Researcher: How does a small binder grip a surface where greasy side chains lie among charged ones? The target is the pheromone-binding protein of Bombyx mori.

Target sequence: SQEVMKNLSLNFGKALDECKKEMTLTDAINEDFYNFWKEGYEIKNRETGCAIMCLSTKLNMLDPEGNLHHGNAMEFAKKHGADETMAQQLIDIVHGCEKSTPANDDKCIWTLGVATCFKAEIHKLNWAPSMDVAVGEILAEV

Starting minibinder: MTPLEFLRELRRRLRRNRDEKFFTLTQAEAEFFADHFGIDWMERFGSATLTTEDMEEIASALIRRLQ

Co-folded model of the target and the binder:
Amino acid sequence: SQEVMKNLSLNFGKALDECKKEMTLTDAINEDFYNFWKEGYEIKNRETGCAIMCLSTKLNMLDPEGNLHHGNAMEFAKKHGADETMAQQLIDIVHGCEKSTPANDDKCIWTLGVATCFKAEIHKLNWAPSMDVAVGEILAEV
Amino acid sequence: MTPLEFLRELRRRLRRNRDEKFFTLTQAEAEFFADHFGIDWMERFGSATLTTEDMEEIASALIRRLQ
Repeated sequence: SQEVMKNLSLNFGKALDECKKEMTLTDAINEDFYNFWKEGYEIKNRETGCAIMCLSTKLNMLDPEGNLHHGNAMEFAKKHGADETMAQQLIDIVHGCEKSTPANDDKCIWTLGVATCFKAEIHKLNWAPSMDVAVGEILAEV
Repeated sequence: MTPLEFLRELRRRLRRNRDEKFFTLTQAEAEFFADHFGIDWMERFGSATLTTEDMEEIASALIRRLQ
């Protein structure tokens, strides 16, 4: 669902500023993360792949080969609102994307390719969340 | 610093930076929001960076409430 994907996205991205500092990433990636779920948006920066890899590592969601750690990814998805069926679907999508994304010695480029594939599959399910609603929700709660 | 003084200072900084698409709160600013408004930027937005437009909308709305 869109609500669950919003929660997952916010929690996945929590360490973004830390990752930007650790990897000396520019603020140019802010546009890619801000617009990630917008329909038709194409991710522009290689460094966004580097950031996604860093975020995945901080959440222990990568196995020793750099692919998704299925058990930890399942745990993360369920912790943030996915039921068993949805969590399994998300893992299956990432796994399929890892298989379909061309090999690349540049792990940032490969990660970006996997993320781009994942993004497209989530759009096909109509699970892509609207991130714009968060401002109105924050103001309503203050 | 009072919450209102903080917001007015932030809005001044936002206005000086209107040409930038994105605005990043300093760590001190993010902490002030959490302490005085209950807004945890990392929980709500995943970072201390938002569009300049969204940040100005939040600051202006909060100023209107506190005036």

Modeller: It has to cover the nonpolar groups while leaving the charges with water or a partner. All structures and binding effects here are a model's predictions, plausible guesses rather than measurements.

Researcher: The starting design is the running best as we begin. What do the binder swaps F22M, G46A, T51S and E57K do?

Modeller: Together they are predicted to impair binding. Originally, binder F22 rests against target N30, E31 and Y34, and binder G46 grazes target L10, G13 and K14. Binder T51 and E57 meet target Y34 and V135, respectively. The variant has no reliable pose, so no single swap can be blamed.

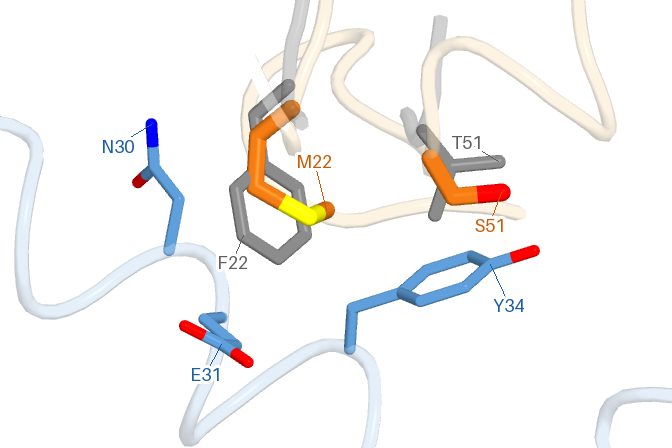
Binder swaps F22M and T51S, with old side chains gray, new ones orange, and target N30, E31 and Y34 blue. The close-ups each come from a single predicted structure, whose polar contacts are dashed; some don't hold up in repeat predictions, and the text doesn't count them.

Researcher: What about F22M, E29Q, T51S and E53D?

Modeller: Predicted binding is about unchanged, so the start stays. Binder M22 keeps target E31 and Y34 but loses N30, and binder S51 adds a backbone hydrogen bond with target Y34. The other swapped positions make no lasting target contact. Gains and losses elsewhere may cancel.

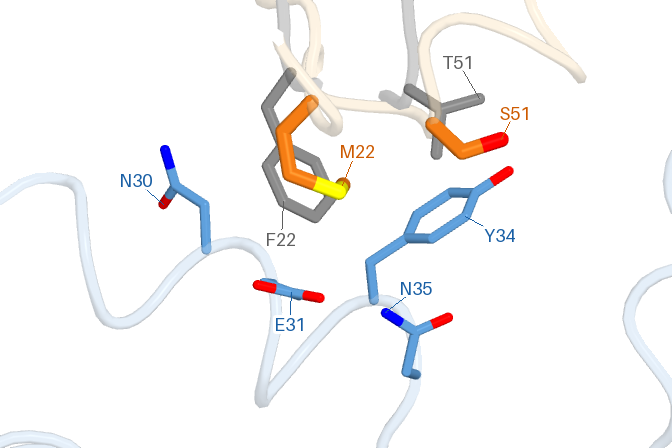
F22M and T51S with target N30, E31, Y34 and N35.

Researcher: And F37L alone?

Modeller: It is expected to hurt. F37, in the binder's second helix, only brushes target V142, and the variant cannot be placed reliably. So slight a contact hardly explains the loss.

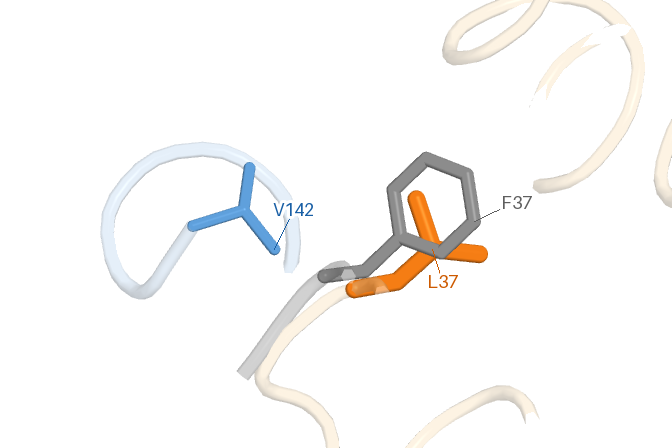
F37L with target V142.

Researcher: How do R44H and R65V fare?

Modeller: The pair is predicted to impair binding. Binder R44 lies against target I138 and forms a salt bridge with E141, while binder R65 hydrogen-bonds to the backbone of target L139 and V142. The new pose is uncertain, but histidine is shorter and mostly neutral, and valine's side chain cannot hydrogen-bond.

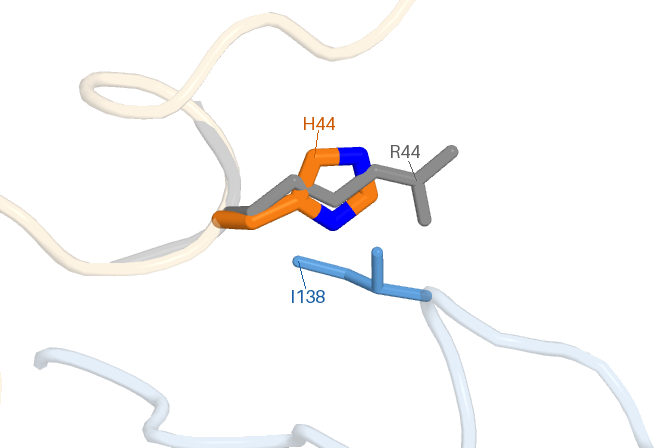
R44H with target I138, the old binder laid onto the new pose.

Researcher: What does T51S do by itself?

Modeller: The predicted effect is negative, with no dependable pose. T51, on the binder's second strand, touches target Y34. Serine lacks threonine's methyl group and favors strands less, which may matter with these neighbors.

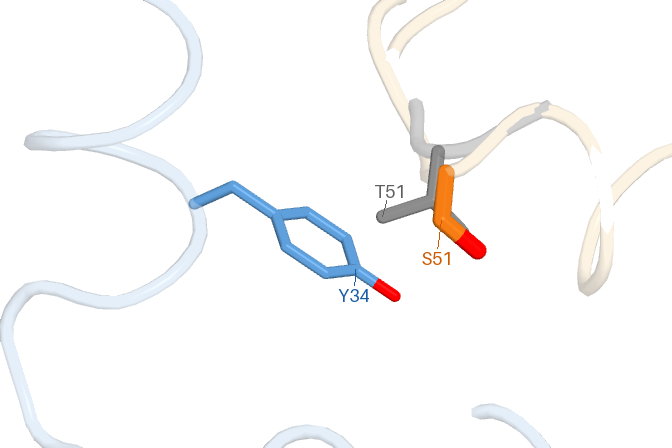
T51S with target Y34.

Researcher: Suppose D19G accompanies T51S?

Modeller: That is expected to hurt, though with some doubt. Binder D19 sits in a loop without lasting target contact, and whether binder S51 still reaches target Y34 is unclear. The start remains the running best.

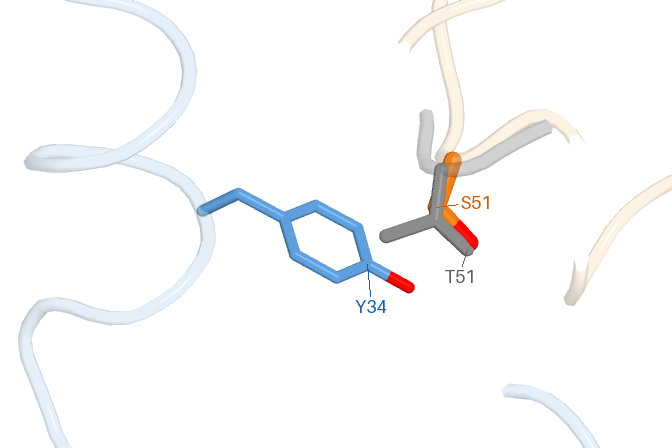
T51S beside target Y34.

Researcher: What happens with R44L, F45E, E57W and R65Y?

Modeller: This design is predicted to bind more weakly, and its placement is uncertain. Leucine cannot keep binder R44's salt bridge to target E141, and glutamate puts charge where binder F45 covered target I138. Bulky rings also replace side chains touching target V135 and L139. Any of these could contribute.

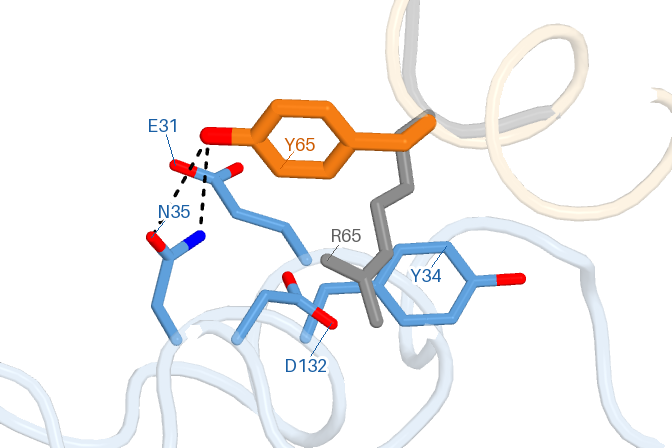
R65Y with target E31, Y34, N35 and D132, the old binder laid onto the new pose.

Researcher: And the round with R13E, F22M, T51S and E57K?

Modeller: It is predicted to improve binding and becomes the running best. Binder M22 and S51 keep their predecessors' partners, binder 57 leaves target V135 to graze L139, and binder 13 has no steady contact either way. The pose shifts: binder F45 gains target M131 and V135, and binder L50 gains target Y34, while some contacts with target K14, L139 and V142 go. The new nonpolar packing may help, but it also appeared in the neutral second round, and no swap earns the credit alone.

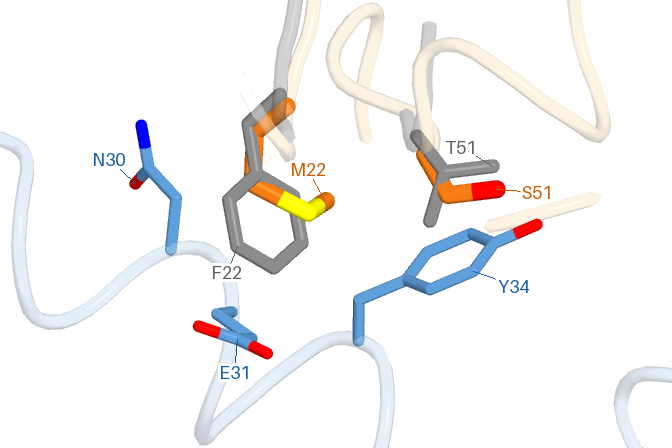
F22M and T51S with target N30, E31 and Y34.

Researcher: From that design, what does G46A do?

Modeller: It is expected to hurt, so glycine stays. Binder G46, in a loop, lightly touches target L10, and the alanine version has no trustworthy pose. In this sequence, the loop may not accommodate an added methyl.

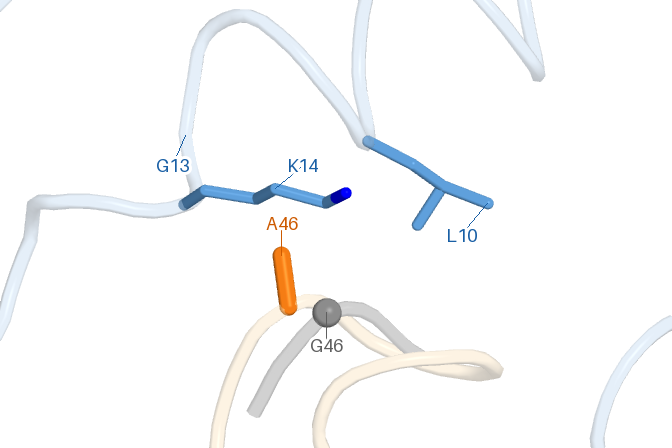
G46A with target L10, G13 and K14.

Researcher: How about M22Y, L50F, S51T and D54Q?

Modeller: The predicted effect is strongly negative. All these binder positions touch target Y34, with binder D54 hydrogen-bonding to it and also meeting target V135. Larger rings might crowd this cluster, though no reliable pose shows it.

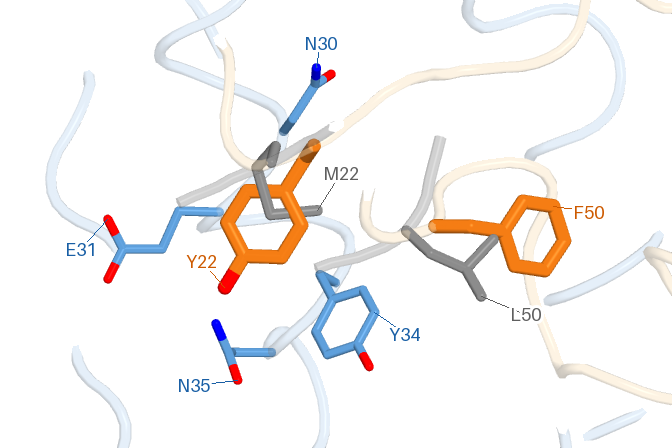
M22Y and L50F with target N30, E31, Y34 and N35.

Researcher: And T49L?

Modeller: It is predicted to impair binding greatly. T49, on the binder's second strand, rests against target N30. Leucine's contacts are unresolved, but a larger, wholly nonpolar side chain may suit that polar neighbor poorly.

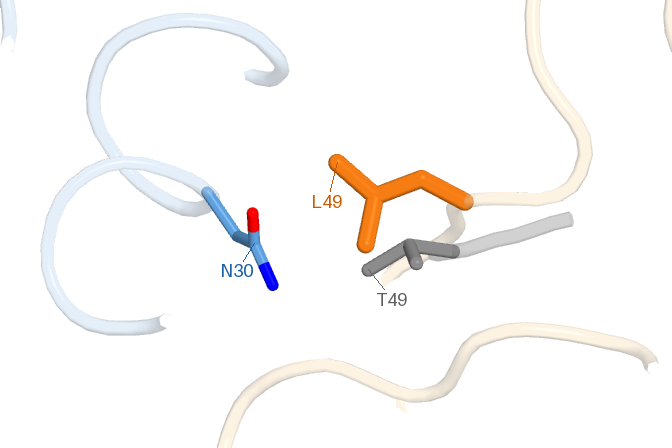
T49L with target N30.

Researcher: What comes of E43W with A61I?

Modeller: The design is predicted to bind far more weakly, with no settled pose. Binder E43 only skims target L10, as binder A61 does target L139 and V142. Both swaps add bulk, so light contact may not mean spare room.

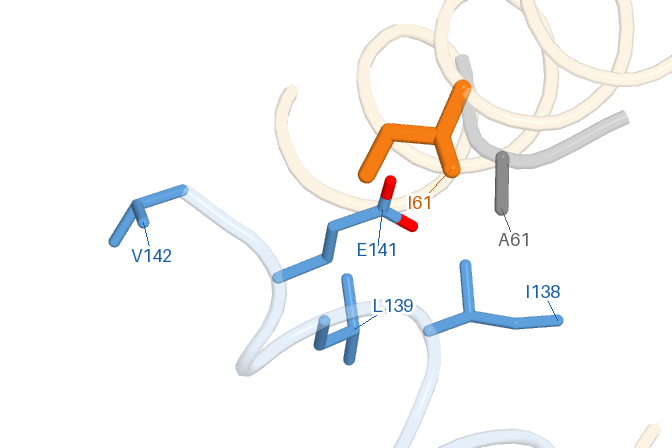
A61I with target I138, L139, E141 and V142.

Researcher: What about F33I, in the binder's second helix?

Modeller: It is expected to help and is carried forward. Neither side chain steadily touches the target. Elsewhere, binder I58 loses target V135, and binder D54 approaches the like-charged target D132. These contacts do not explain the gain, which may come from packing within the binder.

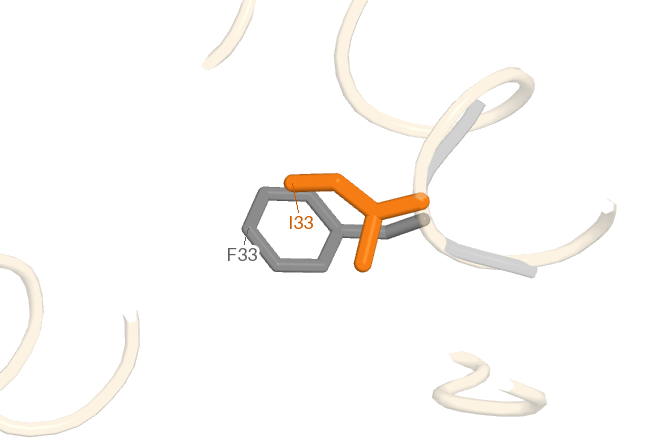
F33I, with no target residue close enough to draw.

Researcher: And W41F with R65K?

Modeller: The predicted effect is positive, and both join the running best. Binder 41, in the third helix, has no steady target contact before or after. In the fourth helix, binder K65 leans on target V142 as arginine did. The contacts leave the cause open.

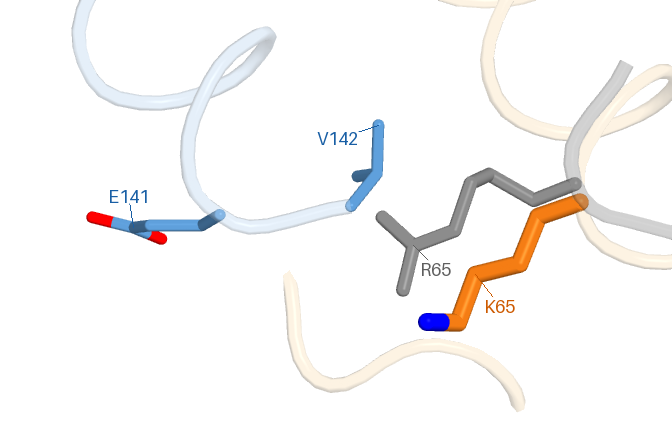
R65K with target E141 and V142.

Researcher: What do L14I and G46A do on that background?

Modeller: This design is predicted to bind more tightly and becomes the running best. Binder 14 makes no lasting target contact. Where glycine grazed target L10 and G13, binder A46 now nestles against target L10 and K14, although binder F45 loses target A134. The methyl plausibly adds nonpolar contact, but G46A alone was unfavorable earlier, so its value may depend on L14I or the intervening swaps.

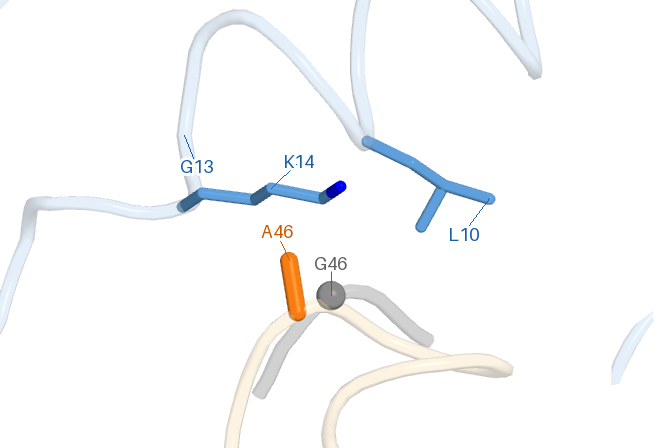
G46A beside target L10, G13 and K14.

Researcher: How do K21H and A46F fare?

Modeller: They are expected to hurt badly, and the pose becomes uncertain. Histidine probably gives up binder K21's salt bridge to target E31, and phenylalanine may be too large where alanine met target L10 and K14. This round cannot separate the two.

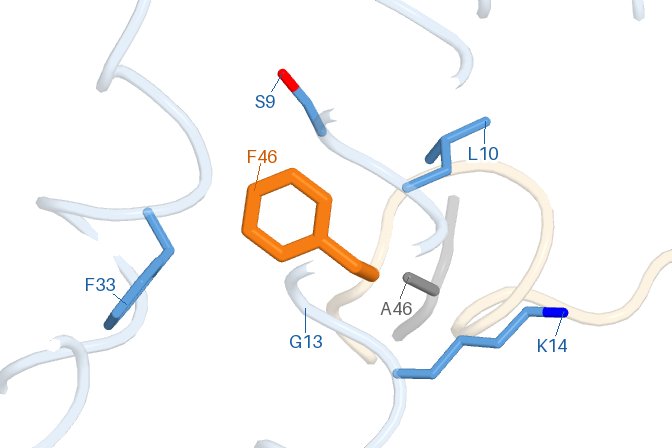
A46F with target S9, L10, G13, K14 and F33.

Researcher: And L50M?

Modeller: It is predicted to impair binding and is dropped. Methionine still touches target Y34, but binder F45 loses target V135 and binder A46 loses target L10, even as binder D54 moves away from target D132. Leucine's branched shape may hold the surrounding interface in place better.

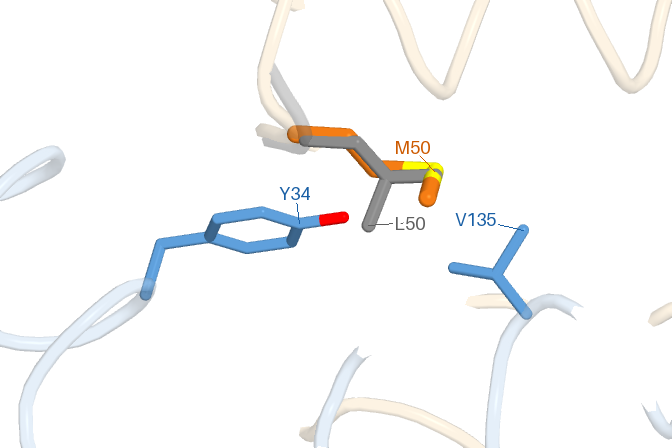
L50M with target Y34 and V135.

Researcher: Which design is best overall?

Modeller: The one carrying R13E, L14I, F22M, F33I, W41F, G46A, T51S, E57K and R65K. It is predicted to bind far more tightly than the start, with a confidently modelled interface.

Its sequence: MTPLEFLRELRREIRRNRDEKMFTLTQAEAEFIADHFGIDFMERFASATLSTEDMEKIASALIRKLQ

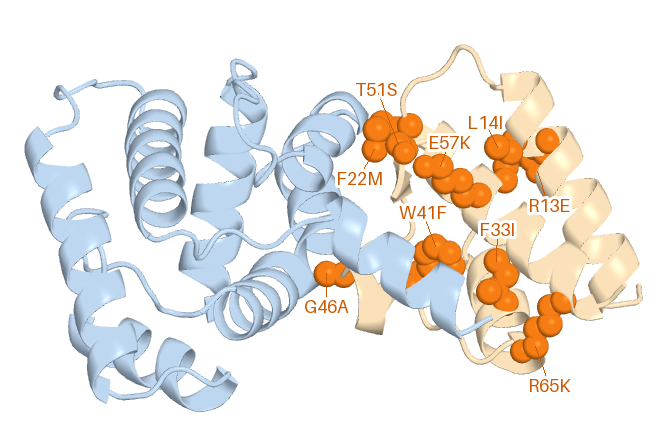
The whole final complex, target pale blue and binder pale orange, with side chains that differ from the start as orange spheres.

Researcher: So what does this target want from a binder?

Modeller: The predictions favor closely fitted nonpolar contacts flanked by salt bridges. Target Y34 is surrounded by binder M22, branched L50, small S51 and hydrogen-bonding D54, with small, polar T49 against target N30. Binder F45 supplies a ring for target M131, V135 and I138. Binder I39, I58 and L62, with the long side chains of K57 and K65, cover target I138, L139 and V142. Positive binder K21 and R44 pair with target E31 and E141.

They favor a small residue at binder 46, with alanine accepted only in the later background. They argue against methionine at binder 50 and leucine at 49 and, less directly because the swaps came in groups, against crowding target Y34, charging binder 45 or removing the salt bridges. Positions without target contact, such as binder 33, also deserve attention, and each swap is best judged in the sequence that carries it.